# Minibinder substitutions against a Flavobacteriales response regulatory domain

The target is a response regulatory domain-containing protein from Flavobacteriales.

Target sequence: MKTMRTKKKLKIVIVEDNLYYNKALTHYLNTLCNSAVYPEFDFEIKSYLNAHDCIEELEDDTNIMVLDYYLENKEEDDILTGADIVKEAKKHCDNCEIIMMSSQQNAHTTSELMRQGVYDYIDKTVNSKDRLGAVVQKLLTKEFKEEPEELI

Starting binder sequence: GKSYKEQLEELMKKVEEVIDEAEEEEEEEEEEEEFSEELIELILELFEKAEKIVKENGLSSELYTLIQYVKSGDITMDLLIDFIFLVHPIINQ

In silico complex, binder last:
């Protein structure tokens, strides 16, 4: 007989300052990260329009972060970009897998982010939705798989 | 008046509102993936406007192709989401 297993909770955070793009990302990830498709997971998806609100609420057990490379707060002086955003996020969650999305293509920037331990970097282009989907599916199928139960 | 970027941003907002409304309708009665007749008419109206903007401004061929799928009656949630993904980089250049 097959054993019953408690679903693993996966926490996913989205930070994107454009309201409609943020909602589109959230809609897409809710479609992709679905317990009907991945019955071993129970998904929690939270979206933020700015880095400040995200960092204030970011939990150390967050599993995936989808971050815009440029997160502006035009009313304040603390604009966060690139490696600074990754560093701030990792202060609060050093084990989360960070997927960076950006409108800028720069080989130096990409190399810098990968050295900081970003899981993947996606250009905001025509293929960005499919790229994001592939990266998330890879995480769900290869990186978050549970250890065999015989290790109880 | 309005620049093509401003017009596209307004369309992005309206398409997102359609997505929200379609999700509410799906929850209420039918599990089928169909949009209501009212939403389908609105979608076609929005994408006619999008087509004009894309053609008049020589914008992305990928966006034009997506618009033609929608106008042909192949209307899916994925295509609406794709629209937002394609428009966002255009208006933020």
């Amino acid at each position: 007989m097959k054993t019953m297993r408690t679903k693993k909770k996966l926490k996913i955070v989205i930070v994107e300052d454009n309201l409609y793009y943020n909602k589109a990302l959230t809609h897409y990830l809710n479609t992709l990260c679905n317990s009907a498709v991945y019955p071993e997971f129970d998904f929690e998806i939270k979206s933020y329009l700015n880095a400040h609100d995200c960092i204030e609420e970011l939990e150390d057990d967050t599993n995936i972060m989808v971050l815009d490379y440029y997160l502006e707060n035009k009313e304040e002086d603390d604009i966060l970009t690139g490696a600074d955003i990754v560093k701030e996020a990792k202060k609060h969650c050093d084990n989360c897998e960070i997927i960076m999305m950006s409108s800028q293509q720069n080989a130096h920037t990409t190399s810098e982010l990968m050295r900081q331990g970003v899981y993947d970097y996606i250009d905001k282009t025509v293929n960005s939705k499919d790229r994001l989907g592939a990266v998330v599916q890879k995480l769900l199928t290869k990186e978050f798989k549970e250890e065999p139960e015989e290790l109880i | 008046g309005k620049s093509y970027k401003e017009q596209l941003e307004e369309l992005m907002k309206k398409v997102e509102e359609v997505i929200d409304e379609a999700e509410e309708e799906e929850e209420e009665e039918e599990e089928e993936e169909e949009f209501s007749e009212e939403l389908i008419e609105l979608i076609l109206e929005l994408f006619e406007k999008a087509e004009k903007i894309v053609k008049e401004n020589g914008l992305s061929s990928e966006l034009y192709t997506l618009i033609q799928y929608v106008k042909s009656g192949d209307i899916t949630m994925d295509l609406l989401i794709d629209f937002i993904f394609l428009v966002h980089p255009i208006i933020n250049q």

All structures and binding effects described here come from computational prediction, not from laboratory measurement.

## p.Glu9Asp

The sequence containing p.Glu9Asp is predicted to bind the target more loosely than the starting design. Glu9, in the binder's first helix, only grazes target Asn18 and Tyr20. Aspartate keeps the charge but is one carbon shorter. The model finds no reliable pose for this variant, so the cause of the loss is uncertain. The starting design remains the current lead.

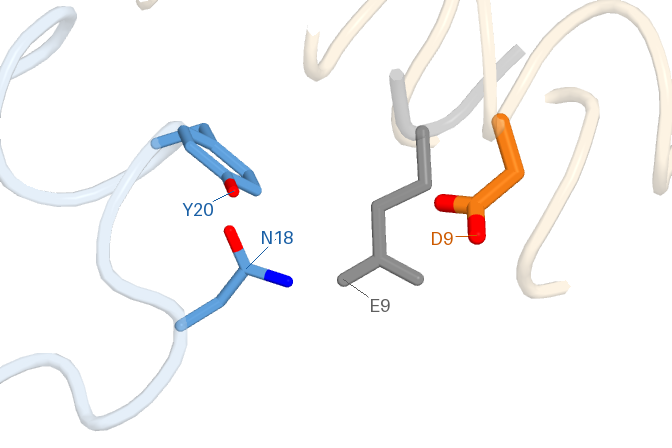
Binder p.Glu9Asp near target Asn18 and Tyr20, with the old side chain in gray, the new one in orange and target residues in blue. The close-ups each come from a single predicted structure, whose polar contacts are dashed; a bond that most other predictions lack is treated as absent in the text.

## p.His88Tyr and p.Pro89Ala

If you make p.His88Tyr and p.Pro89Ala in this binder, predicted binding goes up. Both positions lie in helix 4. Tyr88 packs against the same target residues as the histidine (Asn18, Tyr21 and Lys124), but with a larger ring. Pro89 rests on target Lys124, whereas Ala89 lies against Thr125 and Val126 in the same loop. Binder Ile84 loses its contact with target Tyr21.

The larger ring may fill its site better, and removing proline may relax the helix, but neither substitution can be credited alone. Both are carried forward in the new lead.

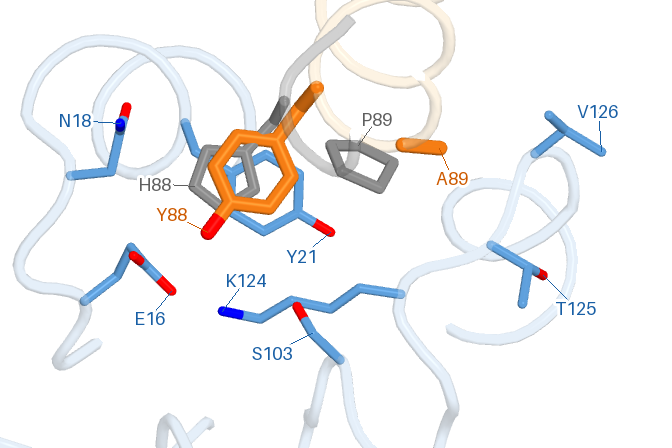
Binder p.His88Tyr and p.Pro89Ala with target Asn18, Tyr21, Lys124, Thr125 and Val126.

## p.Glu16Gln

Following p.Glu16Gln, the modelled complex shows impaired binding relative to the current lead. Binder Glu16, in helix 1, packs against target Tyr20 and Lys23. Glutamine keeps both contacts and adds a hydrogen bond to target His27, so the contacts alone do not explain the decline. One possibility is that it gives up a favorable charge near Lys23 without adding nonpolar surface in return. The lead keeps Glu16.

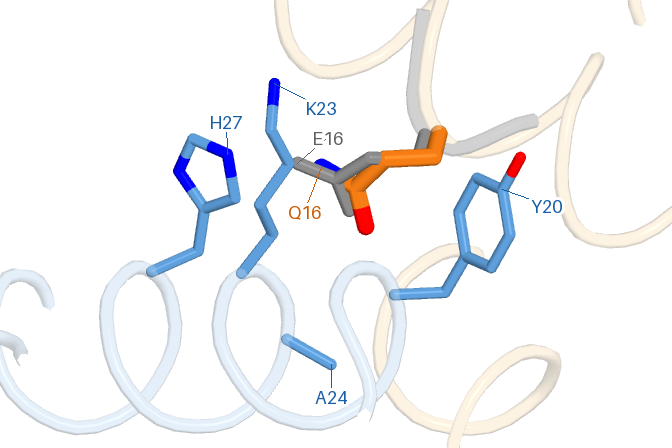
Binder p.Glu16Gln beside target Tyr20, Lys23 and His27.

## p.Glu16Trp and p.Ile81Val

The sequence containing p.Glu16Trp and p.Ile81Val is predicted to bind about as tightly as the current lead. Trp16 retains the packing on target Tyr20 and Lys23 and extends it to Ala24. In helix 4, Ile81 touches target His27 and Lys129, while the smaller valine touches Ala24 and His27.

Elsewhere, binder Glu23 stops packing on target His27, and binder Asp78 loses its salt bridge to target Lys129. Gains and losses may offset each other, though this pair does not separate the two effects. Neither substitution is kept.

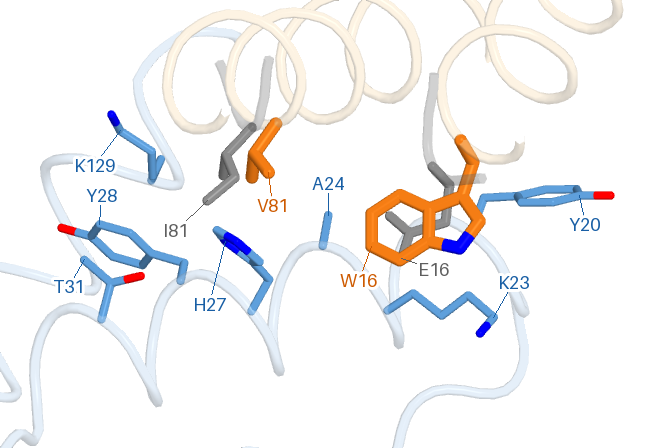
Binder p.Glu16Trp and p.Ile81Val with target Tyr20, Lys23, Ala24, His27 and Lys129.

## p.Met12Leu

If you make p.Met12Leu, predicted binding drops sharply. Met12, in helix 1, packs against the ring of target Tyr20, which leucine hardly reaches. Both side chains are hydrophobic, so shape is the likely difference: methionine is long and flexible enough to settle against an aromatic ring, while leucine is shorter and branched. Met12 stays.

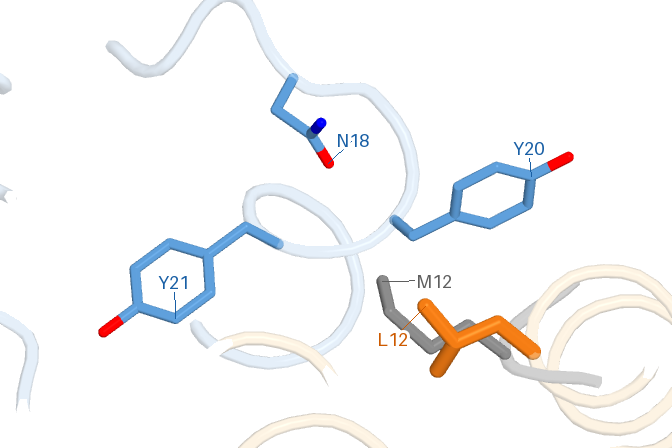
Binder p.Met12Leu near target Asn18, Tyr20 and Tyr21.

## p.Glu16Phe

Following p.Glu16Phe, the modelled complex shows greatly improved binding. Like the glutamate, Phe16 packs on target Tyr20 and Lys23, but it also reaches Leu19. Its flat, nonpolar ring plausibly suits a patch formed by a leucine, a tyrosine and the hydrocarbon stem of a lysine. Neither glutamine nor the bulkier tryptophan makes the Leu19 contact.

The surrounding interface adjusts too. Binder Glu23 trades its hydrogen bond and packing with target His27 for a salt bridge to target Lys23. Binder Ile81 gains packing on target Ala24, and binder Ile84 on target Tyr20, while binder Asp78 loses its salt bridge to target Lys129. This variant becomes the current lead.

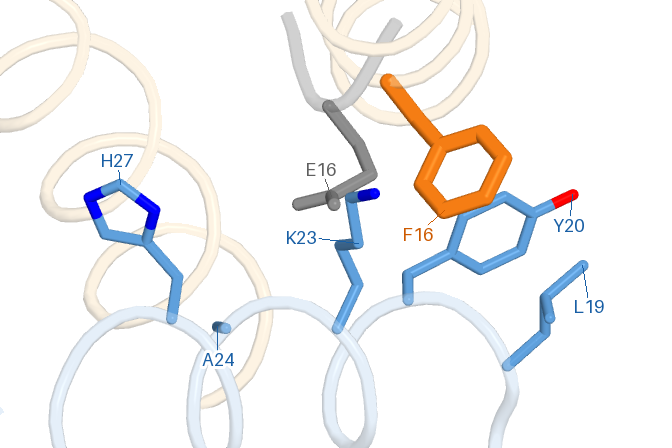
Binder p.Glu16Phe with target Leu19, Tyr20 and Lys23.

## p.Lys52Arg and p.Ile81Val

The sequence containing p.Lys52Arg and p.Ile81Val has about the same predicted affinity as the current lead. Position 52, in helix 2, makes no lasting contact with the target as either lysine or arginine. Val81 packs on target Ala24 and His27, just as Ile81 does in this lead. Both substitutions are conservative, and neither is carried forward.

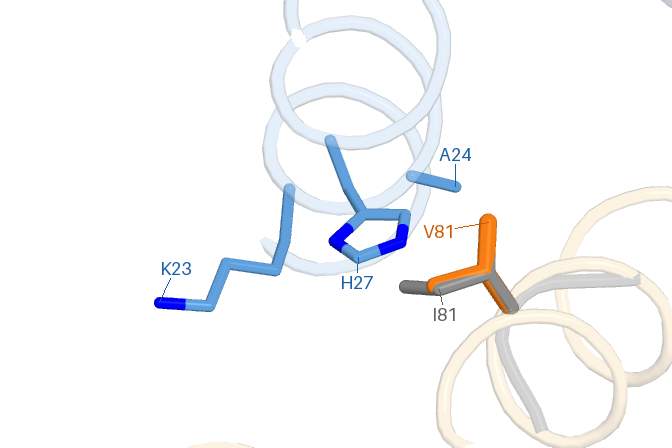
Binder p.Ile81Val beside target Lys23, Ala24 and His27.

## p.Lys13Tyr

If you make p.Lys13Tyr, predicted binding falls steeply. Lys13, in helix 1, packs against target Tyr20, and so does its replacement, so the contacts leave the loss unexplained. Lysine can lay its flexible chain along an aromatic ring and offer a positive charge to the ring face, which a rigid, neutral tyrosine cannot reproduce. That may be what matters here. The lead retains Lys13.

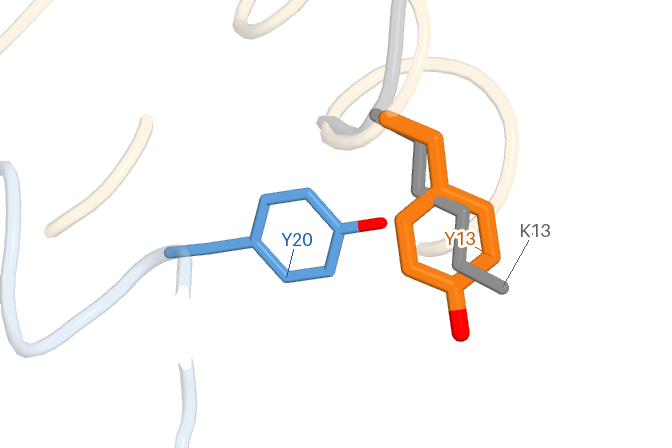
Binder p.Lys13Tyr next to target Tyr20.

## p.Ile81Val

Following p.Ile81Val alone, the modelled complex shows essentially unchanged binding. Valine is one carbon smaller than isoleucine, yet it still packs on target Ala24 and His27. This agrees with the variant that pairs it with p.Lys52Arg and suggests that either branched hydrophobic residue is adequate here. The current lead keeps Ile81.

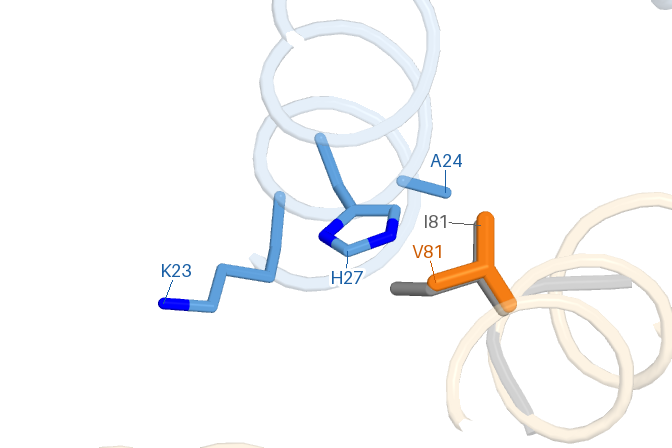
Binder p.Ile81Val with target Lys23, Ala24 and His27.

## p.Tyr88Gln and p.Asn92Thr

The sequence containing p.Tyr88Gln and p.Asn92Thr is predicted to bind much more loosely than the current lead. Tyr88 spans target Asn18, Tyr21 and Lys124, but glutamine keeps only the Tyr21 contact. At the end of helix 4, Asn92 has no persistent target contact, and threonine merely brushes target Ser103 and Lys124.

Losing the broad ring at position 88 is the likelier cause, although a contribution from Thr92 cannot be excluded. Both substitutions are dropped.

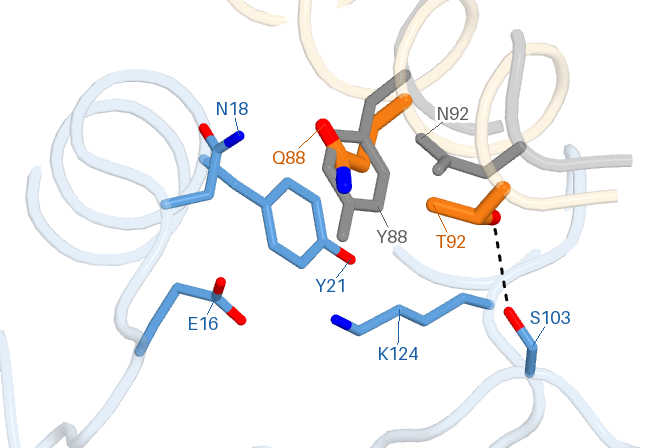
Binder p.Tyr88Gln and p.Asn92Thr with target Asn18, Tyr21, Ser103 and Lys124.

## p.Leu59Tyr

If you make p.Leu59Tyr, predicted binding stays roughly where it is. Position 59 lies in a binder loop, and neither leucine nor tyrosine makes steady contact with the target. The added ring appears to have nothing on the target to pack against, and the lead is unchanged.

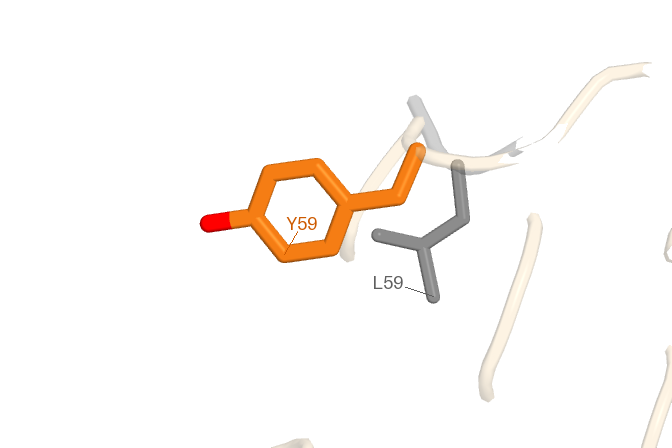
Binder p.Leu59Tyr, with no target residue close enough to be drawn.

## p.Phe16Trp and p.Tyr88Arg

Following p.Phe16Trp and p.Tyr88Arg, the modelled complex shows severely impaired binding. Trp16 packs on target Tyr20, Lys23, Ala24 and His27 but misses Leu19. Arg88 keeps the packing on target Asn18 and Tyr21 and forms salt bridges to target Glu16, Asp17 and Asp68. However, it also puts a positive charge close to target Lys124, on which tyrosine packs in the lead.

Elsewhere, binder Glu9 and Glu23 gain hydrogen bonds to target Asn18 and His27 respectively, and binder Met12 gains packing on target Tyr21. Binder Asp20 and Glu23 both lose their salt bridges to target Lys23, and binder Ile84 leaves target Tyr20.

The new polar contacts apparently fail to make up for the lost interactions and the likely charge repulsion, though the damage cannot be assigned to one substitution. Phe16 and Tyr88 stay.

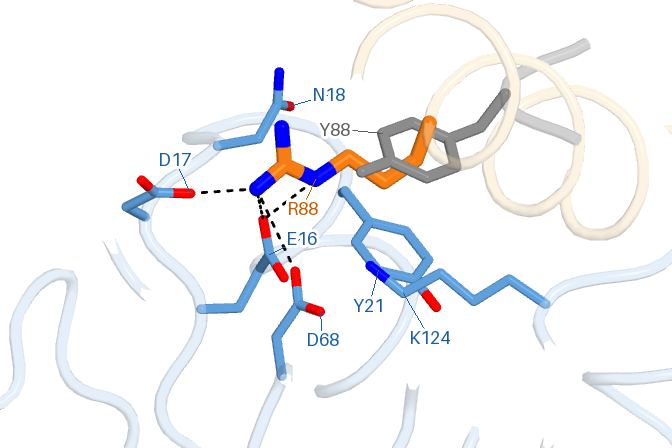
Binder p.Tyr88Arg among target Glu16, Asp17, Asn18, Tyr21, Asp68 and Lys124.

## p.Leu39Gln and p.Phe47Leu

The sequence containing p.Leu39Gln and p.Phe47Leu is expected to bind about as tightly as the current lead. Both positions are in helix 2, and neither engages the target consistently before or after substitution. Their place outside the interface probably explains why a more polar residue at 39 and a smaller one at 47 are tolerated together. Neither is retained.

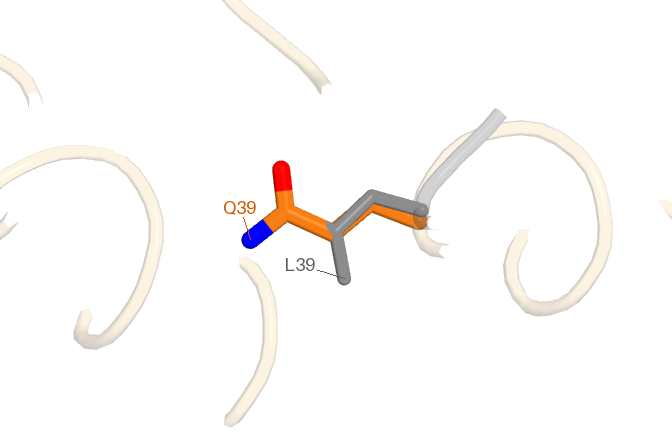
Binder p.Leu39Gln, with no target residue near enough to be shown.

## p.Lys2Leu

If you make p.Lys2Leu, predicted binding stays put. The substitution replaces a positive charge with a hydrophobic side chain in the binder's N-terminal loop, where neither residue forms a stable target contact. The current lead keeps Lys2.

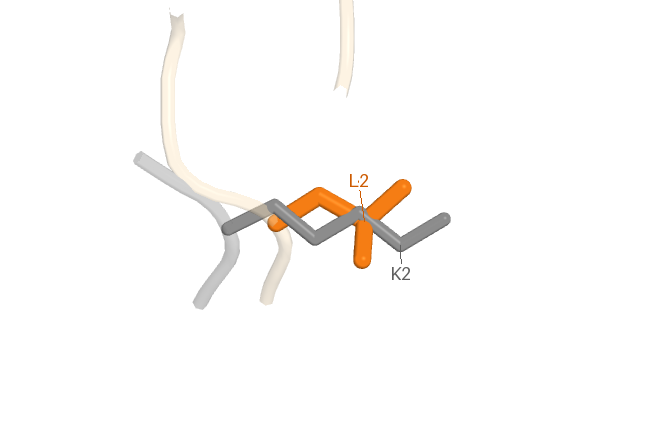
Binder p.Lys2Leu, with no target residue within drawing distance.

## p.Met12Arg

Following p.Met12Arg, the modelled complex shows greatly weakened binding. Methionine's packing on target Tyr20 gives way to glancing contacts with Asn18, Tyr20 and Tyr21. Binder Phe16 loses target Leu19, binder Ile84 loses target Tyr20, and the salt bridge from binder Glu23 to target Lys23 disappears.

Some polar contacts form: hydrogen bonds from binder Glu23 and Tyr88 to target His27 and Lys124 respectively, and a salt bridge from binder Asp78 to target Lys129. They do not seem to compensate. Arginine has the length that leucine lacks, but its charged tip probably suits this site poorly. Both replacements loosen the contact with Tyr20, and Met12 stays.

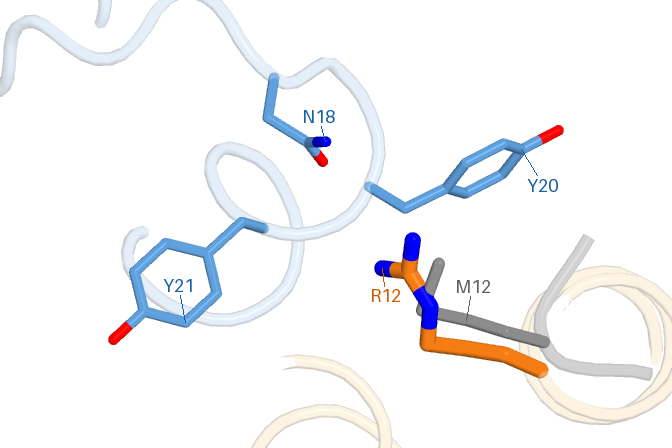
Binder p.Met12Arg near target Asn18, Tyr20 and Tyr21.

## Final design

The best design overall combines p.Glu16Phe, p.His88Tyr and p.Pro89Ala. It is predicted to bind far better than the starting design, and its interface is modelled with confidence.

Final binder sequence: GKSYKEQLEELMKKVFEVIDEAEEEEEEEEEEEEFSEELIELILELFEKAEKIVKENGLSSELYTLIQYVKSGDITMDLLIDFIFLVYAIINQ

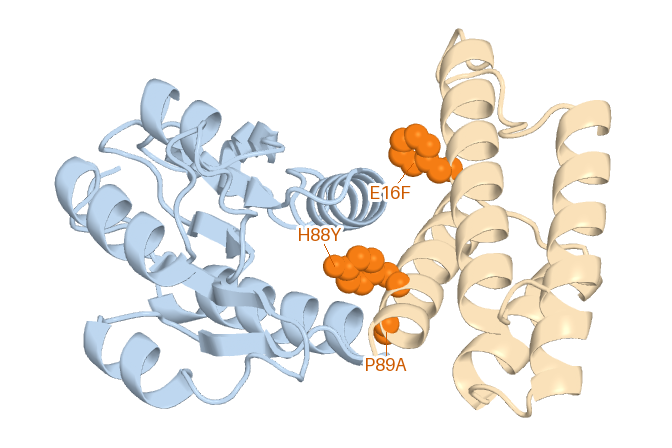
The final complex, with the target in pale blue, the binder in pale orange and side chains that differ from the start as orange spheres.

## What the target wants from a binder

The predictions favor closely fitted packing from binder helices 1 and 4. In helix 1, Met12, Lys13 and Phe16 all meet target Tyr20. Position 12 does best with a long, flexible, nonpolar side chain, position 13 with lysine over tyrosine, and position 16 with a phenyl ring that also reaches target Leu19. Binder Asp20 and Glu23 supply negative charges for target Lys23.

In helix 4, the favored pair is Tyr88, whose ring spans target Asn18, Tyr21 and Lys124, and a small Ala89 against target Thr125 and Val126. Position 81 accepts isoleucine or valine against target Ala24 and His27.

Several other contacts are present but untested by substitution. Binder Phe85 packs broadly on target Tyr21, Ala24, Leu25, Tyr28 and Lys129. Binder Ile84 rests on target Tyr20 and Ala24, and binder Leu86 on target Val126. Binder Asp82 forms a salt bridge with target Lys129, while binder Met77 and Asp78 meet target His27.

The predictions disfavor leucine or arginine at 12, tyrosine at 13, glutamine at 16 and, less certainly, aspartate at 9. Variants that replace the ring at 88 with glutamine or arginine also fare badly, although each carries a second substitution. Extra hydrogen bonds or salt bridges do not rescue variants that lose packing around target Leu19 and Tyr20, and the substitutions tried outside the interface, at 2, 39, 47, 52 and 59, bring no predicted gain.